# Mutational analysis of a nanobody designed against a ParE-like toxin

The target is a type II bacterial toxin-antitoxin system ParE-like toxin domain-containing protein from unclassified Bacillota.

Target sequence, possibly one domain of the protein: MYEVIVPHSVKRDLKKLDRAVAREIVQRLGELAYNPTLGTPLSGNLSHLNKLEVRYRTIEYRIVYKIVRERIEIHVIHIGTRENFYSELRRRL

Starting nanobody, numbered sequentially rather than by an antibody scheme: QLQLVESGGGLVQAGGSMRLSCAASRNTSGMEVGWHRQAPGKQRELVAKIVLVLTFYADSVKGRFTISRDNTKNTVYLQMNSLKVEDTAVYYCAAKKIGQDKPYWGQGTQVTVSS

Folding the sequences together gives this model.
């Protein structure tokens, strides 16, 4: 199973979310630990990153992560909604 | 290997307060850390847990107990207020990586609440 690395910036992303959504996302991170390929690669020059989409009620959230296979780690990069996704992601890169 | 050491337990009068500490051998900021308790003749039960920025409490302790984490000291705390005789138990710290099934357990610390 992969170790999930959650940096401070991503903890701030989680803190912005409703408690129920944040709980759902933490559960999905646990699933990623066992199956890092649950998400899909981003397009273009970001194809080294992956996204996992998490729908809660009517809103779609995205977990952006990098698989570091040599260390058996998943590095979470960003968590946010579909809206303004790439502008927010760019600030994190 | 993660090592957990609980401290801060002891004897306290009902209505009193007590703070438990769980010192970890390494950083637990990306882990789920929780407090469980086991009273004589009962099964071990979850009291409170913290995972990332989320906290969870058993209904029996909501409003009275507060879990917190100090990552600079690799320590998780359980502040227990308005203690009741029924809070008497051995309190255990548990920690696991996100997605992990089996936690690492501490040795436990006795909390005794007298009337």
């Amino acid at each position: 199973m992969y170790e999930v690395i959650v940096p401070h910036s991503v903890k701030r992303d989680l803190k912005k979310l409703d408690r129920a959504v944040a709980r759902e996302i933490v559960q999905r991170l646990g699933e990623l630990a066992y199956n890092p390929t649950l998400g899909t690669p981003l397009s273009g020059n970001l194809s080294h990153l992956n996204k996992l989409e998490v729908r809660y009620r009517t809103i779609e959230y995205r977990i952006v992560y990098k698989i570091v296979r040599e260390r058996i780690e998943i590095h979470v990069i960003h968590i946010g909604t579909r809206e303004n996704f790439y502008s927010e992601l760019r600030r994190r890169l | 290997q993660l090592q957990l050491v609980e401290s801060g337990g002891g004897l306290v009068q009902a209505g009193g307060s007590m703070r438990l500490s769980c010192a970890a051998s390494r950083n637990t900021s990306g882990m789920e850390v929780g407090w469980h308790r086991q009273a004589p003749g009962k099964q071990r039960e979850l009291v409170a847990k913290i995972v990332l920025v989320l906290t969870f409490y058993a209904d029996s302790v909501k409003g009275r107990f507060t879990i917190s984490r100090d990552n600079t000291k690799n320590t998780v705390y359980l502040q227990m207020n308005s203690l009741k005789v029924e809070d008497t138990a051995v309190y255990y710290c548990a920690a696991k990586k996100i997605g992990q099934d089996k936690p690492y357990w501490g040795q436990g610390t006795q909390v005794t609440v007298s009337s």

All structures and binding outcomes described here are computed predictions, not measurements.

1. T55G, in the binder's CDR2, comes out far behind the starting design in the prediction. T55 makes a backbone hydrogen bond to target R19, whereas the glycine variant cannot be placed reliably on the target. Glycine could in principle make the same bond, so its flexibility may instead unsettle the loop.

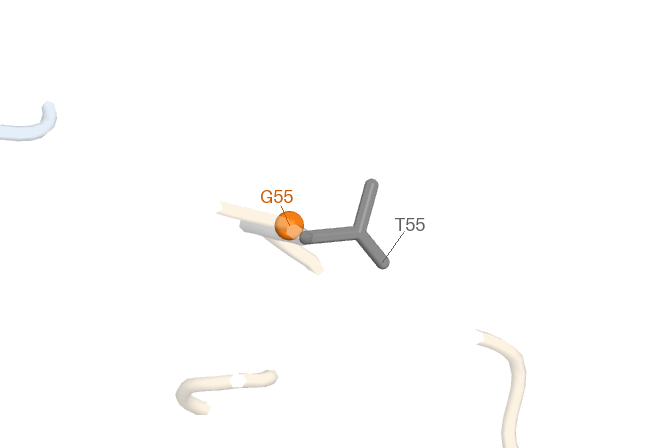
Close-up of T55G, with the old side chain in gray and the new residue in orange; target residues, blue in other close-ups, are too distant to be drawn. Throughout, dashed lines are the polar contacts of just the one model drawn; some don't hold up in repeat predictions, and the text doesn't count them.

2. V53R, also in CDR2, falls far behind the starting design. V53 rests against target K11, L14 and K15, and with arginine no dependable binding arrangement emerges. A long, positive side chain probably suits neither the space nor the two nearby target lysines.

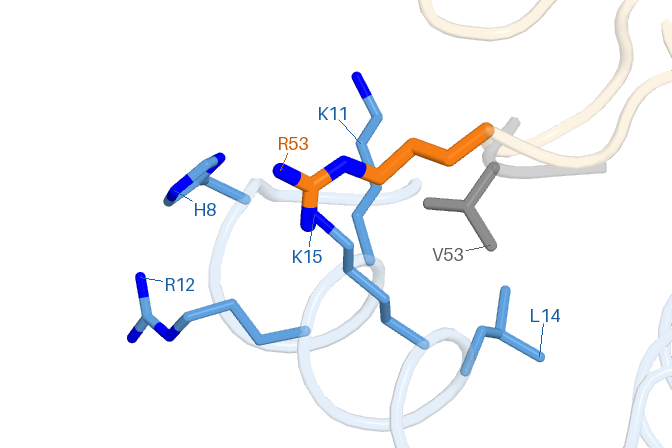
The V53R variant laid onto the earlier design's pose, with target H8, K11, R12, L14 and K15.

3. The CDR2 mutation L54Q comes out level with the starting design and is not kept. Leucine lies against target A22 and R23, while glutamine contacts target R19 and hydrogen-bonds to its backbone. The new polar interaction may compensate for the lost packing.

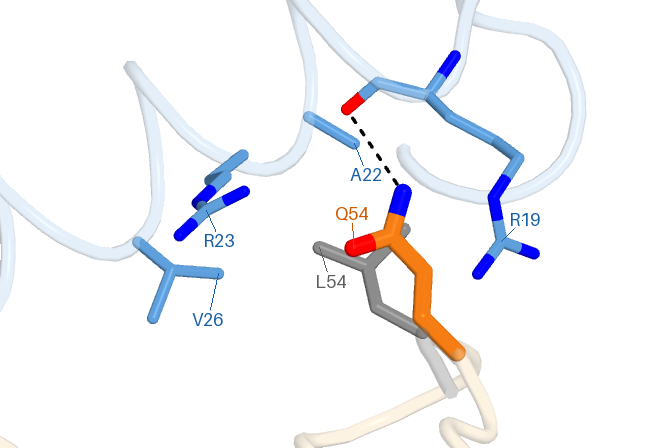
L54Q beside target R19, A22, R23 and V26.

4. With V53W, the prediction puts the variant far behind the starting design. Valine's contacts with target K11, L14 and K15 give way to an uncertain pose. Tryptophan is uncharged, which suggests that bulk alone can disrupt the fit against this helix.

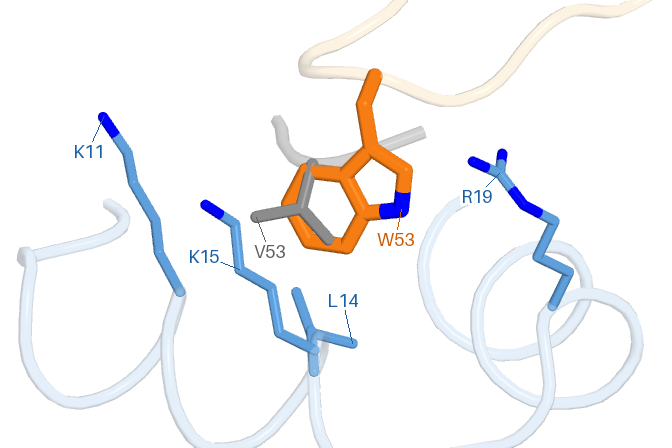
V53W with target K11, L14, K15 and R19.

5. Q100S, in CDR3, comes out ahead in the prediction and gives the best design so far. Both glutamine and serine contact target M1, and the salt bridge between binder K97 and target E3 is lost. A smaller residue may sit more easily beside the target's N-terminus, but the contacts do not explain the gain.

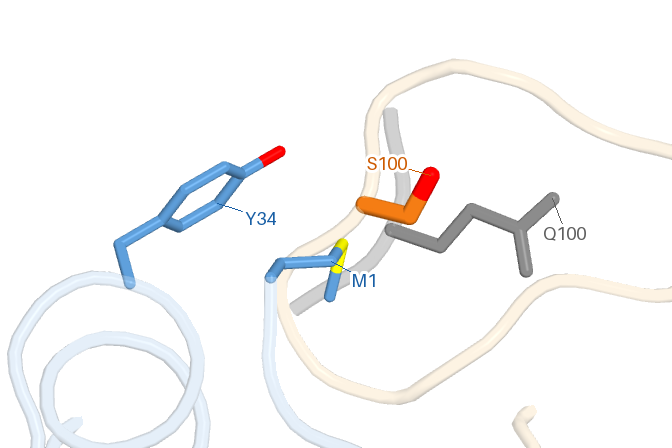
Q100S near target M1 and Y34.

6. Added to the Q100S design, L54F lands far behind it. In that design, L54 touches target A22, R23 and V26, but the phenylalanine variant has no well-defined placement. A rigid aromatic ring may be too large for this patch of helix.

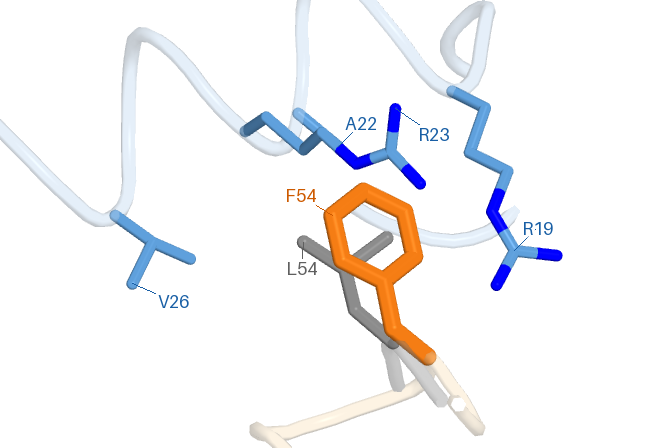
L54F alongside target R19, A22, R23 and V26.

7. L52K, in CDR2, trails the best design so far by a wide margin. L52 nestles against target V6 and L14, and the modelled complex becomes unreliable with lysine. The likely cause is the cost of burying a charge among hydrophobic side chains.

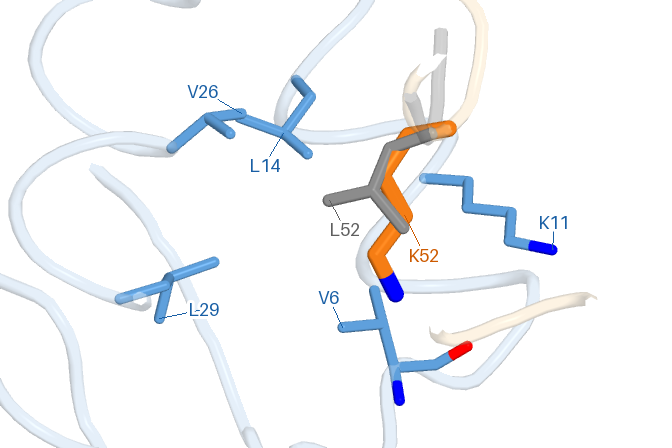
The L52K variant superimposed on the earlier design's pose, with target V6, K11, L14, V26 and L29.

8. F56D, in CDR2, moves ahead in the prediction and is carried forward with Q100S. Phenylalanine leans on target R23, whereas aspartate forms salt bridges with both target R19 and R23. Complementing the charge of these arginines appears more useful than laying a ring against one of them.

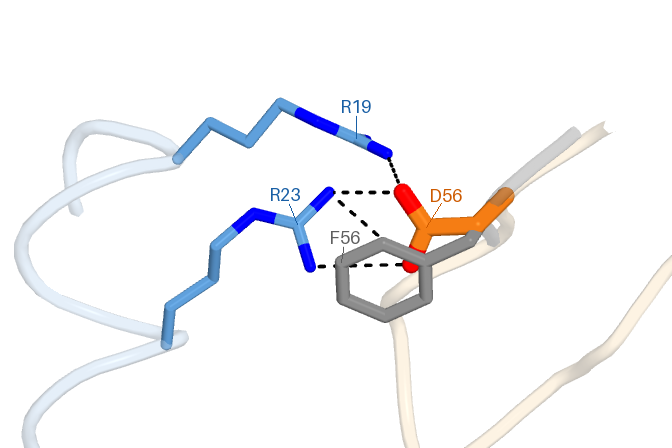
F56D with target R19 and R23.

9. L52F comes out behind the design carrying Q100S and F56D. Phenylalanine keeps leucine's contacts with target V6 and L14 and also reaches V26. However, binder V53 loses its contact with target L14, and binder L54 loses its contact with target R23. The ring seems to gain its reach by displacing its neighbours in the loop.

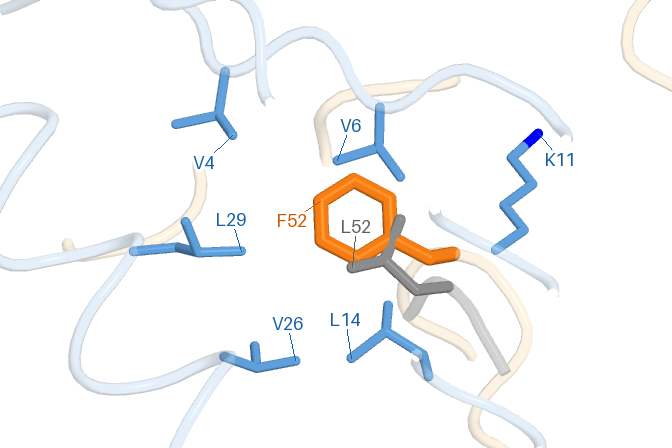
L52F among target V4, V6, K11, L14, V26 and L29.

10. In CDR3, D101N leaves the prediction essentially unchanged and is not retained. Aspartate and asparagine both only graze target Y34, so the negative charge seems to matter little at this edge of the interface.

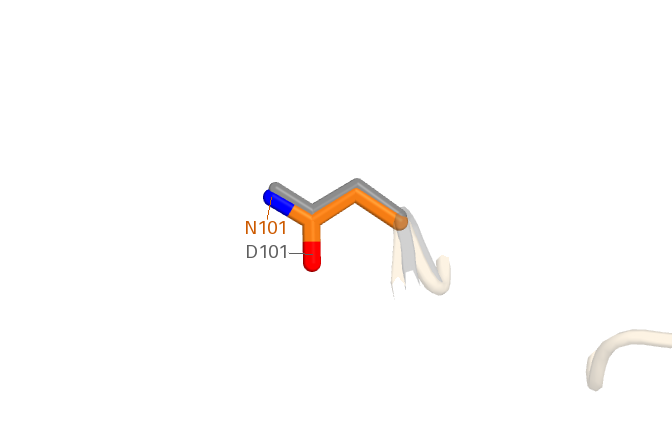
Close-up of D101N, with no target residue near enough to be drawn.

11. The CDR3 mutation K97D drops far behind the best design so far. Lysine lies against target E3, while aspartate contacts target M1 instead. The salt bridge with E3 is already absent before this mutation, so repulsion between two acidic side chains is a likelier explanation than a broken ion pair.

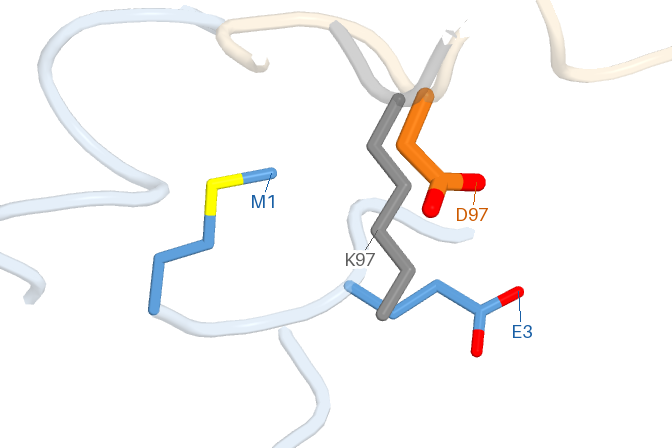
K97D beside target M1 and E3.

12. K97H finishes about even with the best design so far, and lysine stays. Histidine preserves the contact with target E3, and binder S29 regains a backbone hydrogen bond to target K11 that the starting design has, to no net benefit. As histidine is mostly neutral, a full positive charge appears unnecessary here.

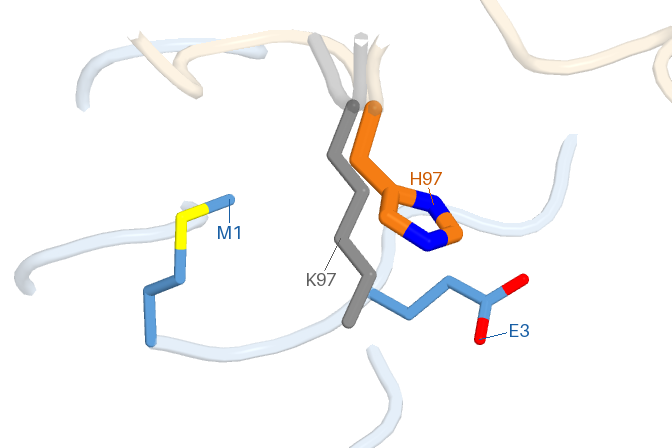
K97H with target M1 and E3.

13. D101S comes out neither ahead nor behind and is set aside. Serine, like aspartate, makes only glancing contact with target Y34. Together with D101N, this suggests that the side chain contributes little to predicted binding.

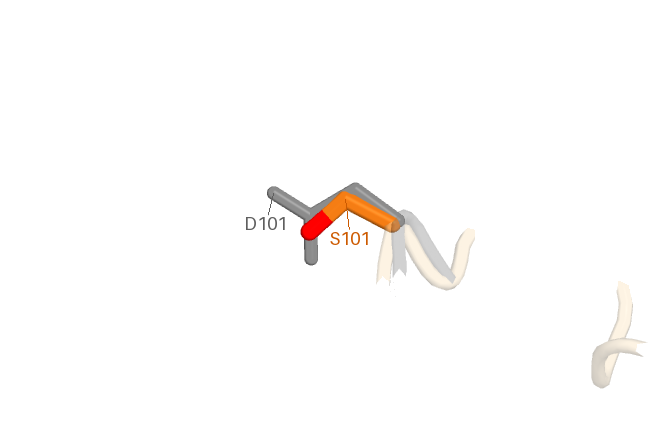
Close-up of D101S, where no target residue lies within drawing range.

14. G30N, in CDR1, pulls ahead in the prediction, joining Q100S and F56D in the best design so far. Glycine scarcely reaches target V4, whereas asparagine sits against target I5 and hydrogen-bonds to the backbone of target V6. The added side chain probably anchors CDR1 at the end of this target strand.

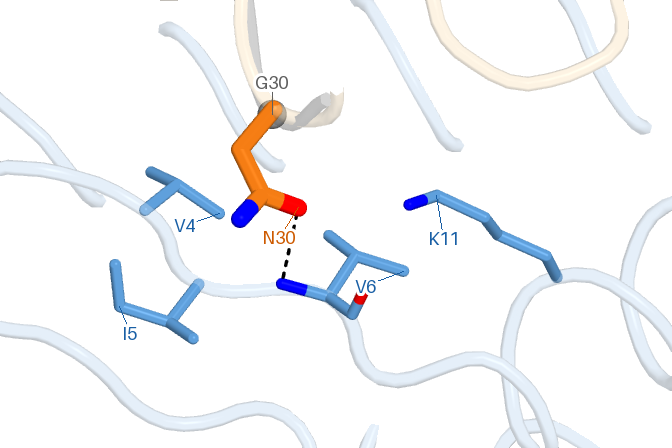
G30N with target V4, I5, V6 and K11.

15. L54I ties, roughly, with the best design so far and is not adopted. Isoleucine keeps leucine's contacts with target A22 and V26 but loses the one with R23. An aliphatic residue of the same size seems to serve about as well without it.

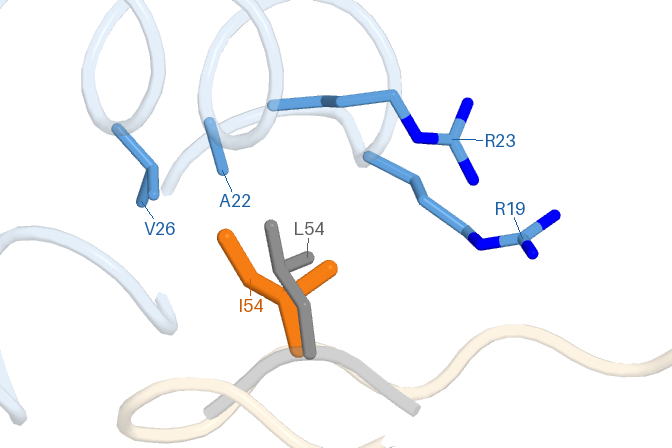
L54I next to target R19, A22, R23 and V26.

16. For V53P, the prediction shows no clear difference, so valine remains. Proline holds on to target L14 and K15, and binder L52 picks up the contact with target K11 that valine had made. Set beside arginine and tryptophan, proline supports the inference that this position needs a compact residue.

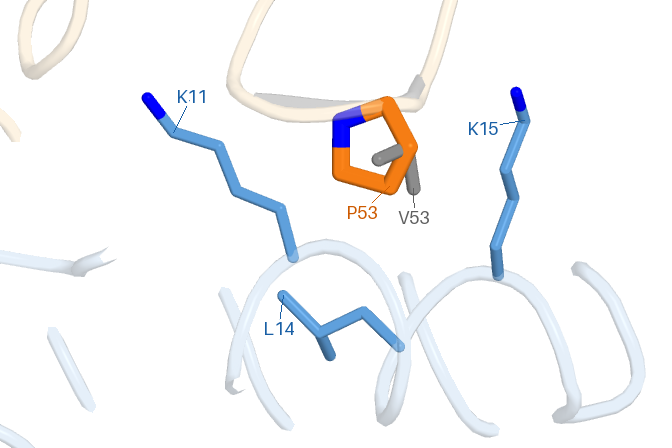
V53P with target K11, L14 and K15.

17. K97R comes out on a par with the best design so far and is not carried forward. Lysine by now only brushes target M1 and E3, and arginine does the same. This fits a peripheral position that accepts basic or neutral residues but disfavours an acidic one.

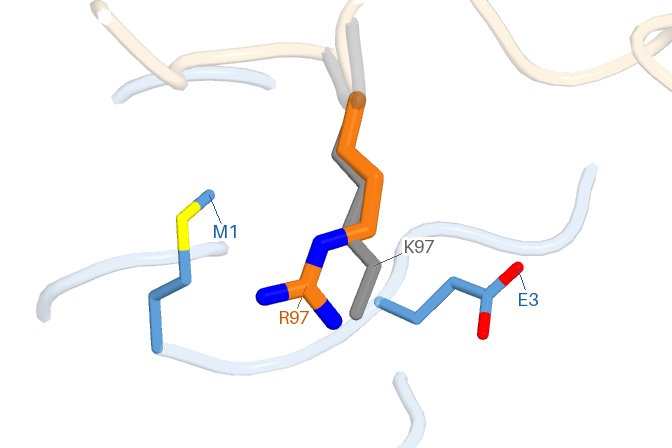
K97R near target M1 and E3.

The best design overall combines G30N, F56D and Q100S, and it comes out far ahead of the starting nanobody in the prediction, with a confidently modelled interface.

Final sequence: QLQLVESGGGLVQAGGSMRLSCAASRNTSNMEVGWHRQAPGKQRELVAKIVLVLTDYADSVKGRFTISRDNTKNTVYLQMNSLKVEDTAVYYCAAKKIGSDKPYWGQGTQVTVSS

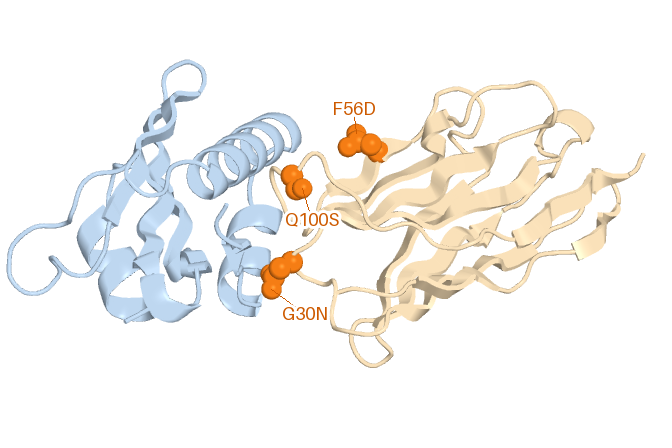
The whole final complex, with the target in pale blue, the binder in pale orange and the side chains introduced by G30N, F56D and Q100S as orange spheres.

The predictions favour an interface centred on CDR2, with modestly sized side chains against the target's helices. Binder V51 meets target V26, and binder L52 meets target V6 and L14, where leucine does better than lysine or phenylalanine. Position 53 suits a compact valine or proline against target L14 and K15, while position 54 accepts leucine, isoleucine or glutamine. Threonine is preferred to glycine at position 55, whose backbone bonds to target R19, and aspartate is favoured at position 56 opposite target R19 and R23.

Around this core, the predictions favour asparagine at binder position 30, within reach of the backbone of target V6, and serine at position 100 beside target M1. Binder I98 contacts target L29 and the backbone of binder G99 bonds to target Y34, although these two positions, like 51, are untested. Position 101 tolerates each small polar residue tried. The changes to avoid are aromatic bulk at binder positions 52 to 54, positive charge at 52 or 53, glycine at 55, and negative charge at 97 near target E3.